Researcher: What surface does this 77-residue minibinder cover on its target, the periplasmic component of an ABC-type phosphate transport system from Alteromonadales?

Target: MHKPCNVNRLSILAAIMLSGLSTTFGASAEIAVIVNTANNTTLEKADIEKIFTGRMKSYPDGNVAIPMNAAKNMSTRDEFNQSVLGRTSSQVNAYWSKLVFTGKGNMPMELASDAEIISTISSNKGAIGYVSVSSVTDDVKVIAKF

Starting binder: SMEKEARRLKNLVLENIVEDAFESREDVEEFKEDLDEFEEEMKEHEKENIEEYRKRLSQAKRVAEDLVEEKEELQSQ

Modelled complex:
Amino acid sequence: MHKPCNVNRLSILAAIMLSGLSTTFGASAEIAVIVNTANNTTLEKADIEKIFTGRMKSYPDGNVAIPMNAAKNMSTRDEFNQSVLGRTSSQVNAYWSKLVFTGKGNMPMELASDAEIISTISSNKGAIGYVSVSSVTDDVKVIAKF
Amino acid sequence: SMEKEARRLKNLVLENIVEDAFESREDVEEFKEDLDEFEEEMKEHEKENIEEYRKRLSQAKRVAEDLVEEKEELQSQ
């Protein structure tokens, strides 16, 4: 009843789907959110967002969270703002403008390179930051990728 | 003085606001009011809590510099 032609078309579709799966598998994390190796925290994306916007000042265990931003000229900054905060860099600037001028918050420290971010986080138990996934070393702990 | 620096930073920020980055026109107008209050607070409290207000001015300077850079980048596009 149904022809080898139908079976061949299904086999072609399966090959395309497998190729498509490989493509989607490789299309994901560009940045890693990192903490000190002594930090055993588990954070949801919403917690990371709150820390980097000054709405959460401590990890769940009560220890102080110290967010470290990539400098404005680093592409990881824009990637973090989009992928984690869900905001453009202009929107993040507007957010901090409002908090700073009303005295309700301070912007995170900025660091000028992935190497500097890793070095600072490896030396500070409370520090949290983000770098390119390709920059990660054993000196820090990855808690999320985006 | 902290009052003069606060006025300078307020004017710099007003010149470099990216209004489309705010949630609404009302949000922009509220922020402009916050800038006026910031200047007044620096004037009123300059003598009482110098270290706290120096820190706030330092943060305001960072914001103003960020906005100038953002505006220059948008204009170079």

Modeller: It covers a helical stretch of the target from Ser89 to Thr102, the following loop through Pro108, and nearby Lys72 and Glu110. The binder's Val13, Phe31, Leu35, Phe38, Ala60 and Val63 surround the target's Phe101. All structures and outcomes here come from comparing computed models, not from measurement.

Researcher: What happens with Val63 to Leu, in the binder's third helix?

Modeller: It ranks level with the start, which remains the running best. Leucine keeps the target's Ser97, Phe101 and Met107 but trades Val100 for Trp96, apparently an even exchange.

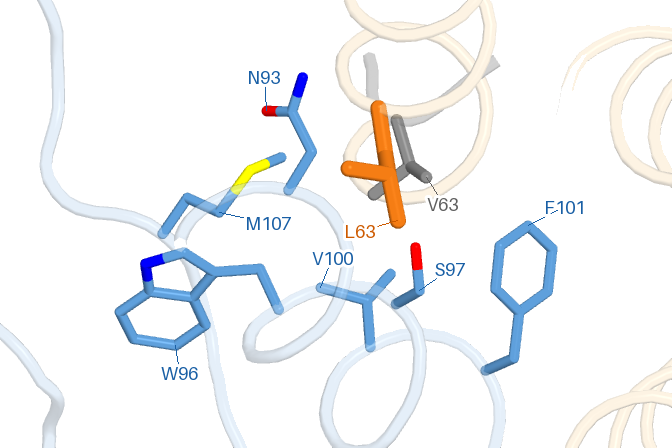
Val63 to Leu near the target's Trp96, Val100 and Phe101, with the old side chain gray, the new one orange and target residues blue. In every panel, a dashed line is a polar contact in that particular model; the description keeps to bonds found in a majority of the models.

Researcher: And Asp66 to Gln, further along that helix?

Modeller: The ranking holds steady, so it is not kept. Aspartate forms a salt bridge with the target's Lys72 but sits near the like-charged Glu110. Neutral glutamine instead hydrogen-bonds to the target's Arg77 and Asn93, which may offset the lost bridge.

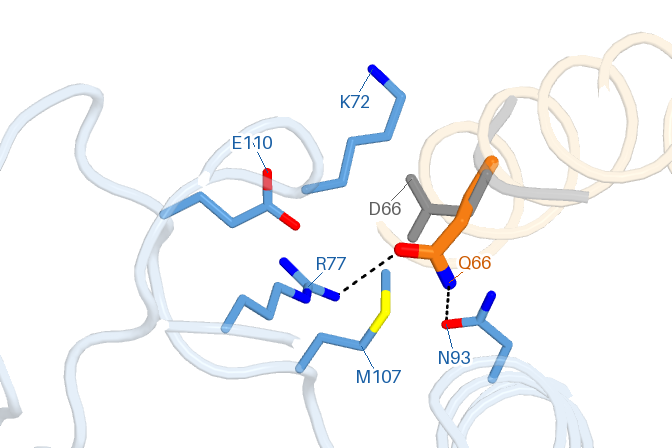
Asp66 to Gln with the target's Lys72, Arg77, Asn93 and Glu110.

Researcher: What about Leu35 to Arg, in the second helix?

Modeller: This is predicted to destabilize the complex severely, leaving no reliable binding arrangement. Leucine rests against the target's Phe101, and a long, charged side chain probably fits badly in that hydrophobic cluster.

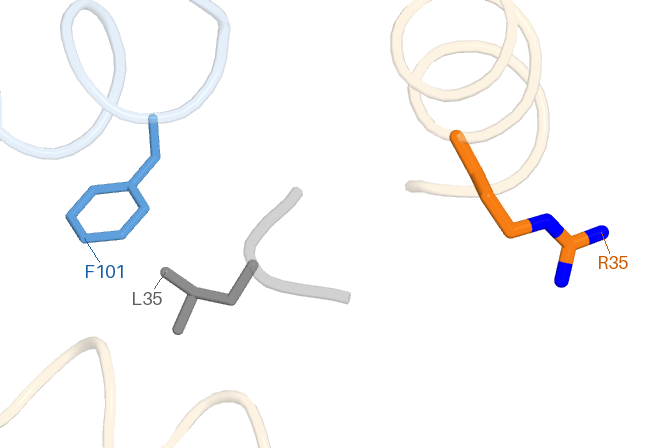
Leu35 to Arg, laid onto the earlier pose, beside the target's Phe101.

Researcher: Suppose Lys55 to Tyr, Arg56 to Tyr and Gln59 to His come together in the third helix?

Modeller: The candidate ranks far lower and cannot be placed with confidence. Lys55 and Arg56 only graze the target, whereas Gln59 meets its Val100 and Asn106 and hydrogen-bonds to its Met107 backbone. The new rings may crowd that loop, but no single mutation can be blamed.

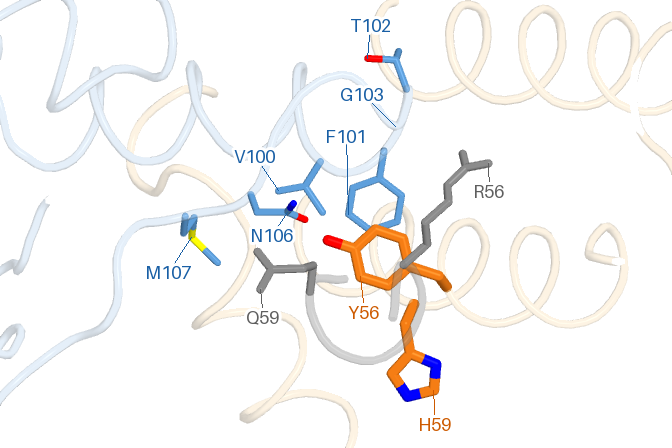
Gln59 to His and Arg56 to Tyr, laid onto the earlier pose, near the target's Phe101, Asn106 and Met107.

Researcher: How about Asp27 to Lys in the second helix, with Arg56 to Met and Arg62 to Glu in the third?

Modeller: Together they rank much lower, with no dependable pose. Asp27 pairs with the target's Lys98, and Arg62 hydrogen-bonds to the backbone of its Met107 and Pro108. The reversals could set like charges against the target's Lys98 and Glu110, though their effects and that of Met56 are inseparable.

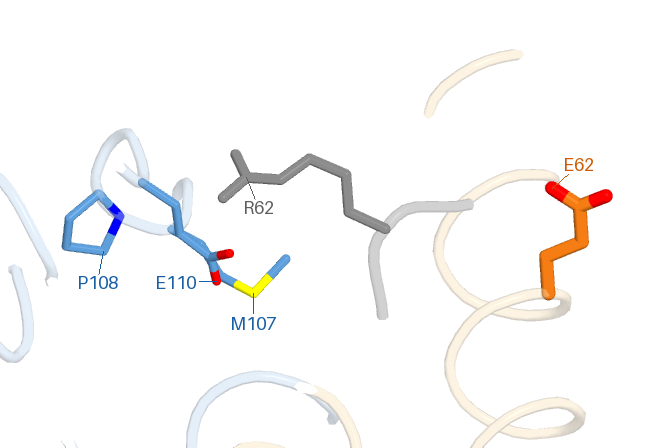
Arg62 to Glu, laid onto the earlier pose, with the target's Met107, Pro108 and Glu110.

Researcher: What does Glu3 to Ala do in the first helix?

Modeller: It is predicted to stabilize the complex greatly and becomes the running best. Neither side chain has a lasting contact with the target, and elsewhere Arg56 merely settles against the target's Gly103. Alanine may favor the helix, but the contacts do not explain so large a gain.

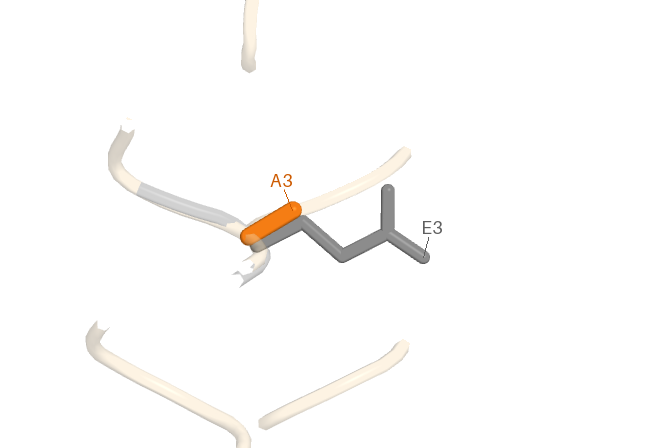
Glu3 to Ala, with no target residue close enough to draw.

Researcher: With Ala3 in place, how does Asp66 to Asn fare?

Modeller: The ranking is essentially unchanged, and aspartate stays. Asparagine hydrogen-bonds to the target's Lys72, while the binder's Glu69 takes over the salt bridge. As with glutamine, the charge at 66 seems dispensable.

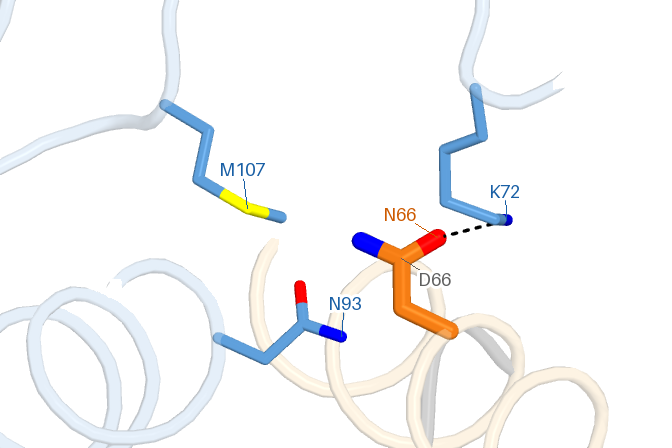
Asp66 to Asn with the target's Lys72, Asn93 and Met107.

Researcher: And Val63 to Leu on this background?

Modeller: Here it ranks lower and is dropped. Leucine again swaps the target's Val100 for Trp96. Despite some new contacts elsewhere, Arg62 loses its hydrogen bond to the target's Met107 backbone and Asp27 fits less closely against the target's Lys98. The effect of the extra bulk seems to depend on its surroundings.

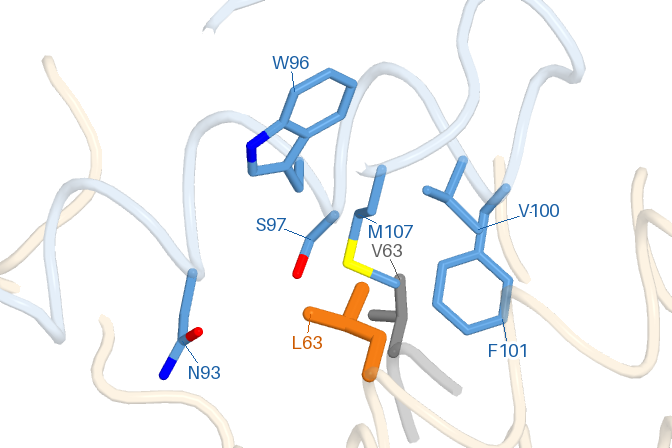
Val63 to Leu among the target's Trp96, Ser97, Val100 and Met107.

Researcher: What about Phe31 to Tyr, in the second helix?

Modeller: The prediction is a strongly destabilized complex. Phenylalanine lies against the target's Ser97, Lys98 and Phe101. Tyrosine hydrogen-bonds to Ser97 but loses Phe101, and the salt bridge to Lys98 passes from the binder's Asp27 to Asp34. The new hydrogen bond probably cannot repay the lost aromatic contact.

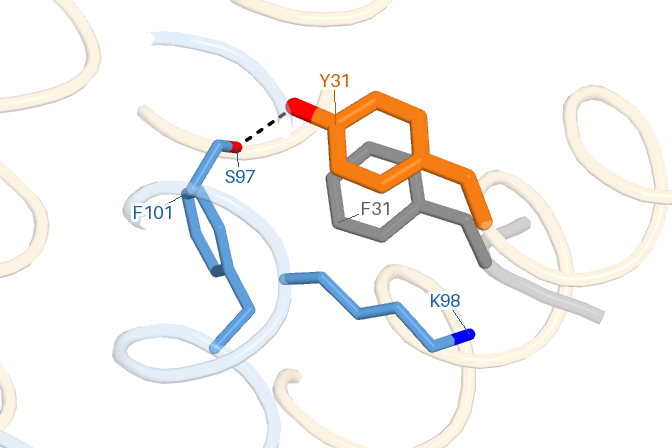
Phe31 to Tyr with the target's Ser97, Lys98 and Phe101.

Researcher: What if Ala21 to Lys, in a loop, joins Asp27 to Glu and Asp34 to Tyr in the second helix?

Modeller: That candidate ranks far below the running best, and its placement is uncertain. The original residues meet the target's Ser90, Lys98 and Thr102, respectively. All the replacements are larger, so crowding is plausible, but the responsible one is unknown.

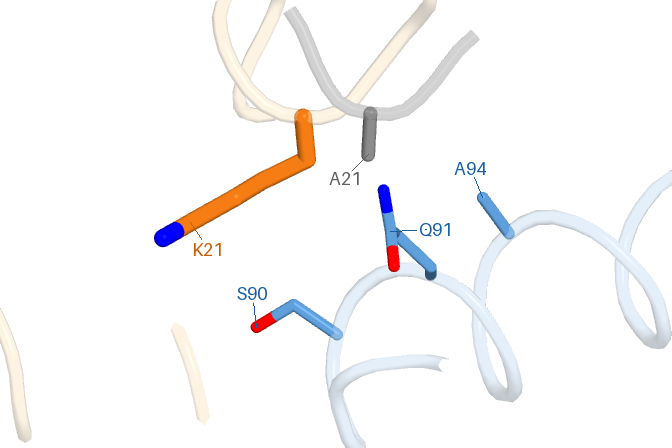
Ala21 to Lys, laid beside the target's Ser90, Gln91 and Ala94.

Researcher: How does Leu67 to Met do in the third helix?

Modeller: It ranks higher and is carried forward. Both side chains only brush the target's Asn93 and Ser97, so flexible methionine may act through its neighbors. Val63 now reaches the target's Trp96, and Ala21 its Gln91. Glu70 replaces Asp66 in the salt bridge to the target's Lys72, giving up a hydrogen bond to Asn93.

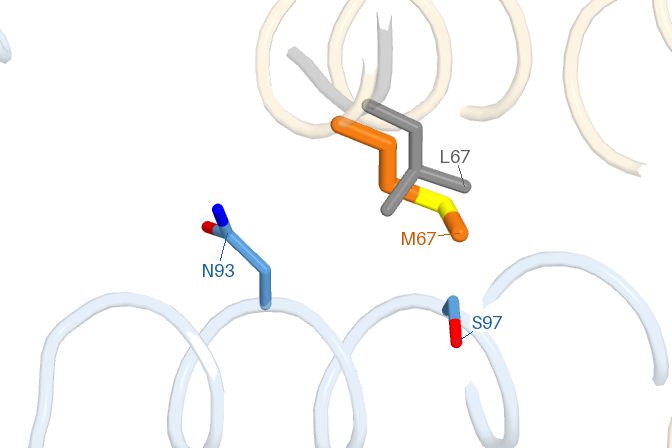
Leu67 to Met near the target's Asn93 and Ser97.

Researcher: And Phe31 to Asp?

Modeller: A large drop in rank follows, with no trustworthy pose. A short, charged side chain replaces the ring that covers the target's Ser97 and Phe101. Taken with tyrosine, this suggests the site needs a nonpolar ring.

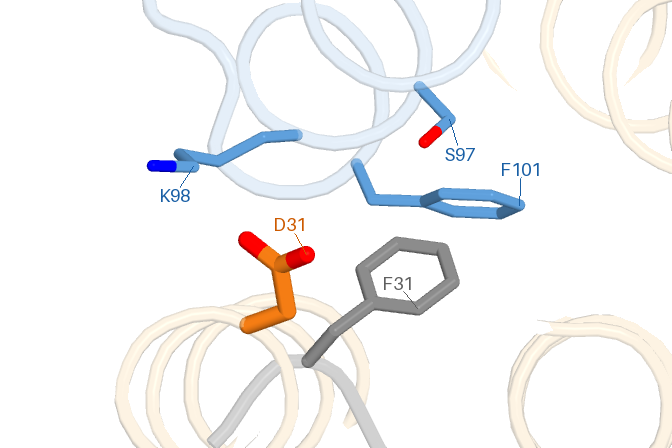
Phe31 to Asp with the target's Ser97, Lys98 and Phe101.

Researcher: What comes of Val13 to Ala in the first helix, Ile50 to Thr in a loop, and Val63 to Leu?

Modeller: The combination is predicted to stabilize the complex and becomes the running best. Ala13 still touches the target's Phe101, and position 50 stays off the interface. Leu63 keeps all of valine's partners, this time including the target's Val100, and adds Asn93, although Arg62 loses its hydrogen bond to the target's Met107. Smaller Ala13 might make room, but leucine alone gave no gain earlier, so credit belongs to the set.

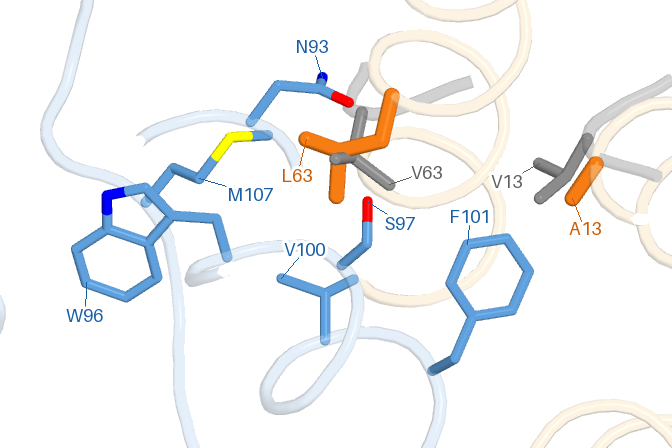
Val63 to Leu and Val13 to Ala with the target's Asn93, Trp96, Val100 and Phe101.

Researcher: What about Arg25 to Lys, in the second helix?

Modeller: It makes no real difference to the ranking and is left out. Both residues are positive, and neither holds a contact with the target.

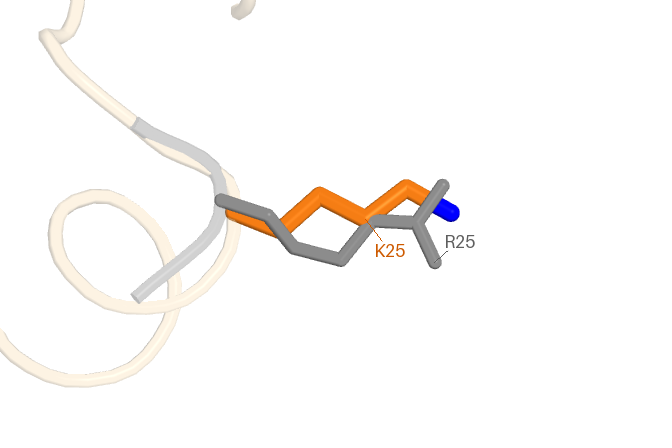
Arg25 to Lys, with no target residue near enough to show.

Researcher: And Asp36 to Thr in that helix, with Arg56 to Ile and Met67 to Phe in the third?

Modeller: These are predicted to destabilize the complex sharply, and no convincing pose emerges. Asp36 is off the interface and Met67 at its edge, but Arg56 touches the target's Gly103 and hydrogen-bonds to its Phe101 backbone. An isoleucine side chain cannot make that bond, which is one possible cause among the three changes.

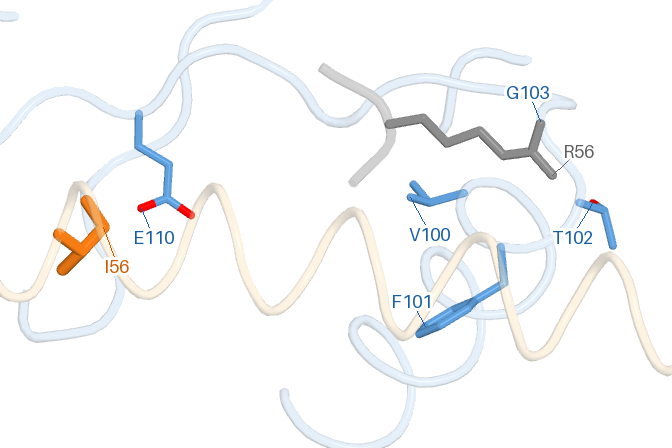
Arg56 to Ile, laid onto the earlier pose, near the target's Phe101, Thr102 and Gly103.

Researcher: How does Arg62 to Lys compare?

Modeller: The two rank about equally, so arginine stays. Lysine gives up contact with the target's Met107 but keeps the salt bridge to its Glu110, suggesting that positive charge is enough here.

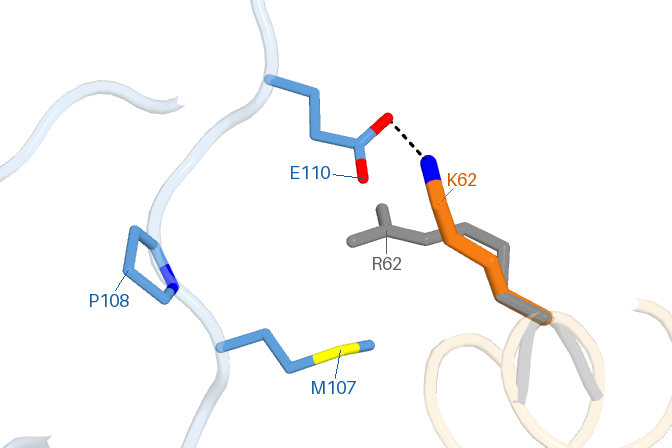
Arg62 to Lys with the target's Met107, Pro108 and Glu110.

Researcher: And Gln59 to Glu?

Modeller: The rank scarcely moves, and glutamine is retained. Similar in shape, glutamate preserves the contact with the target's Asn106 and the hydrogen bond to its Met107 backbone, while also reaching its Val100.

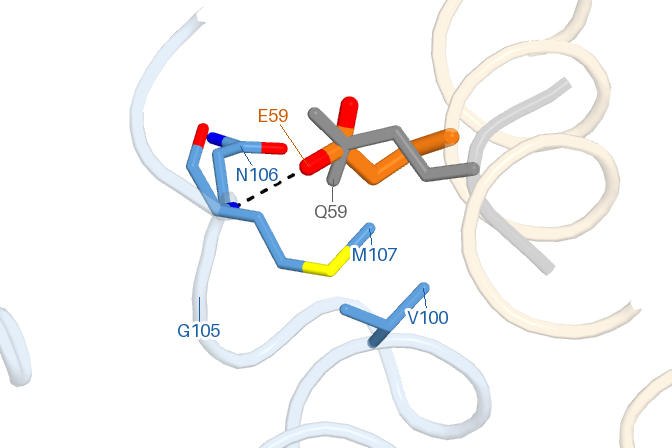
Gln59 to Glu with the target's Val100, Asn106 and Met107.

Researcher: Which design is best overall?

Modeller: The one carrying Glu3 to Ala, Val13 to Ala, Ile50 to Thr, Val63 to Leu and Leu67 to Met. It ranks far higher than the start, with a confidently predicted interface.

Final binder: SMAKEARRLKNLALENIVEDAFESREDVEEFKEDLDEFEEEMKEHEKENTEEYRKRLSQAKRLAEDMVEEKEELQSQ

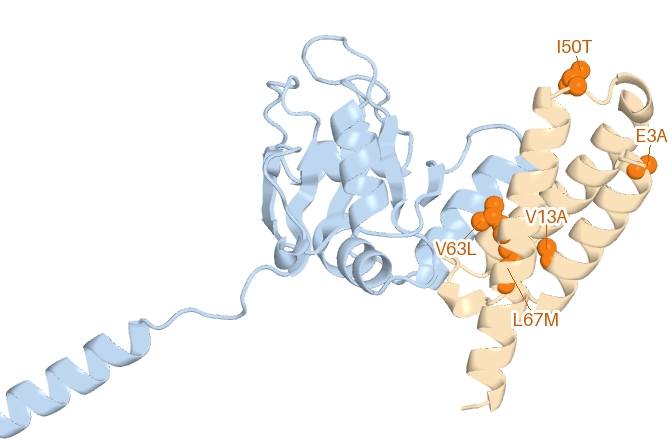
The final complex, with the target pale blue, the binder pale orange and the changed side chains as orange spheres.

Researcher: So what does this target want from a binder?

Modeller: The predictions favor a nonpolar pocket around the target's Phe101, formed by the binder's Ala13, Phe31, Leu35, Phe38, Ala60 and Leu63. Leucine at 63 is favored only alongside other changes. Alanine at 3 and methionine at 67 help, apparently indirectly.

Around the pocket, the best model pairs the binder's Asp27 with the target's Lys98, arginine or lysine at 62 with its Glu110, and Asp66 and Glu69 with its Lys72, though neutral amides were tolerated at 66. Arg56 and glutamine or glutamate at 59 hydrogen-bond to the target's backbone.

The predictions most clearly disfavor charge at 31 or 35, and even an added hydroxyl at 31. Replacing Arg56, reversing the charges at 27 and 62, or adding bulk at the rim also looks risky, though those changes appear only in combinations.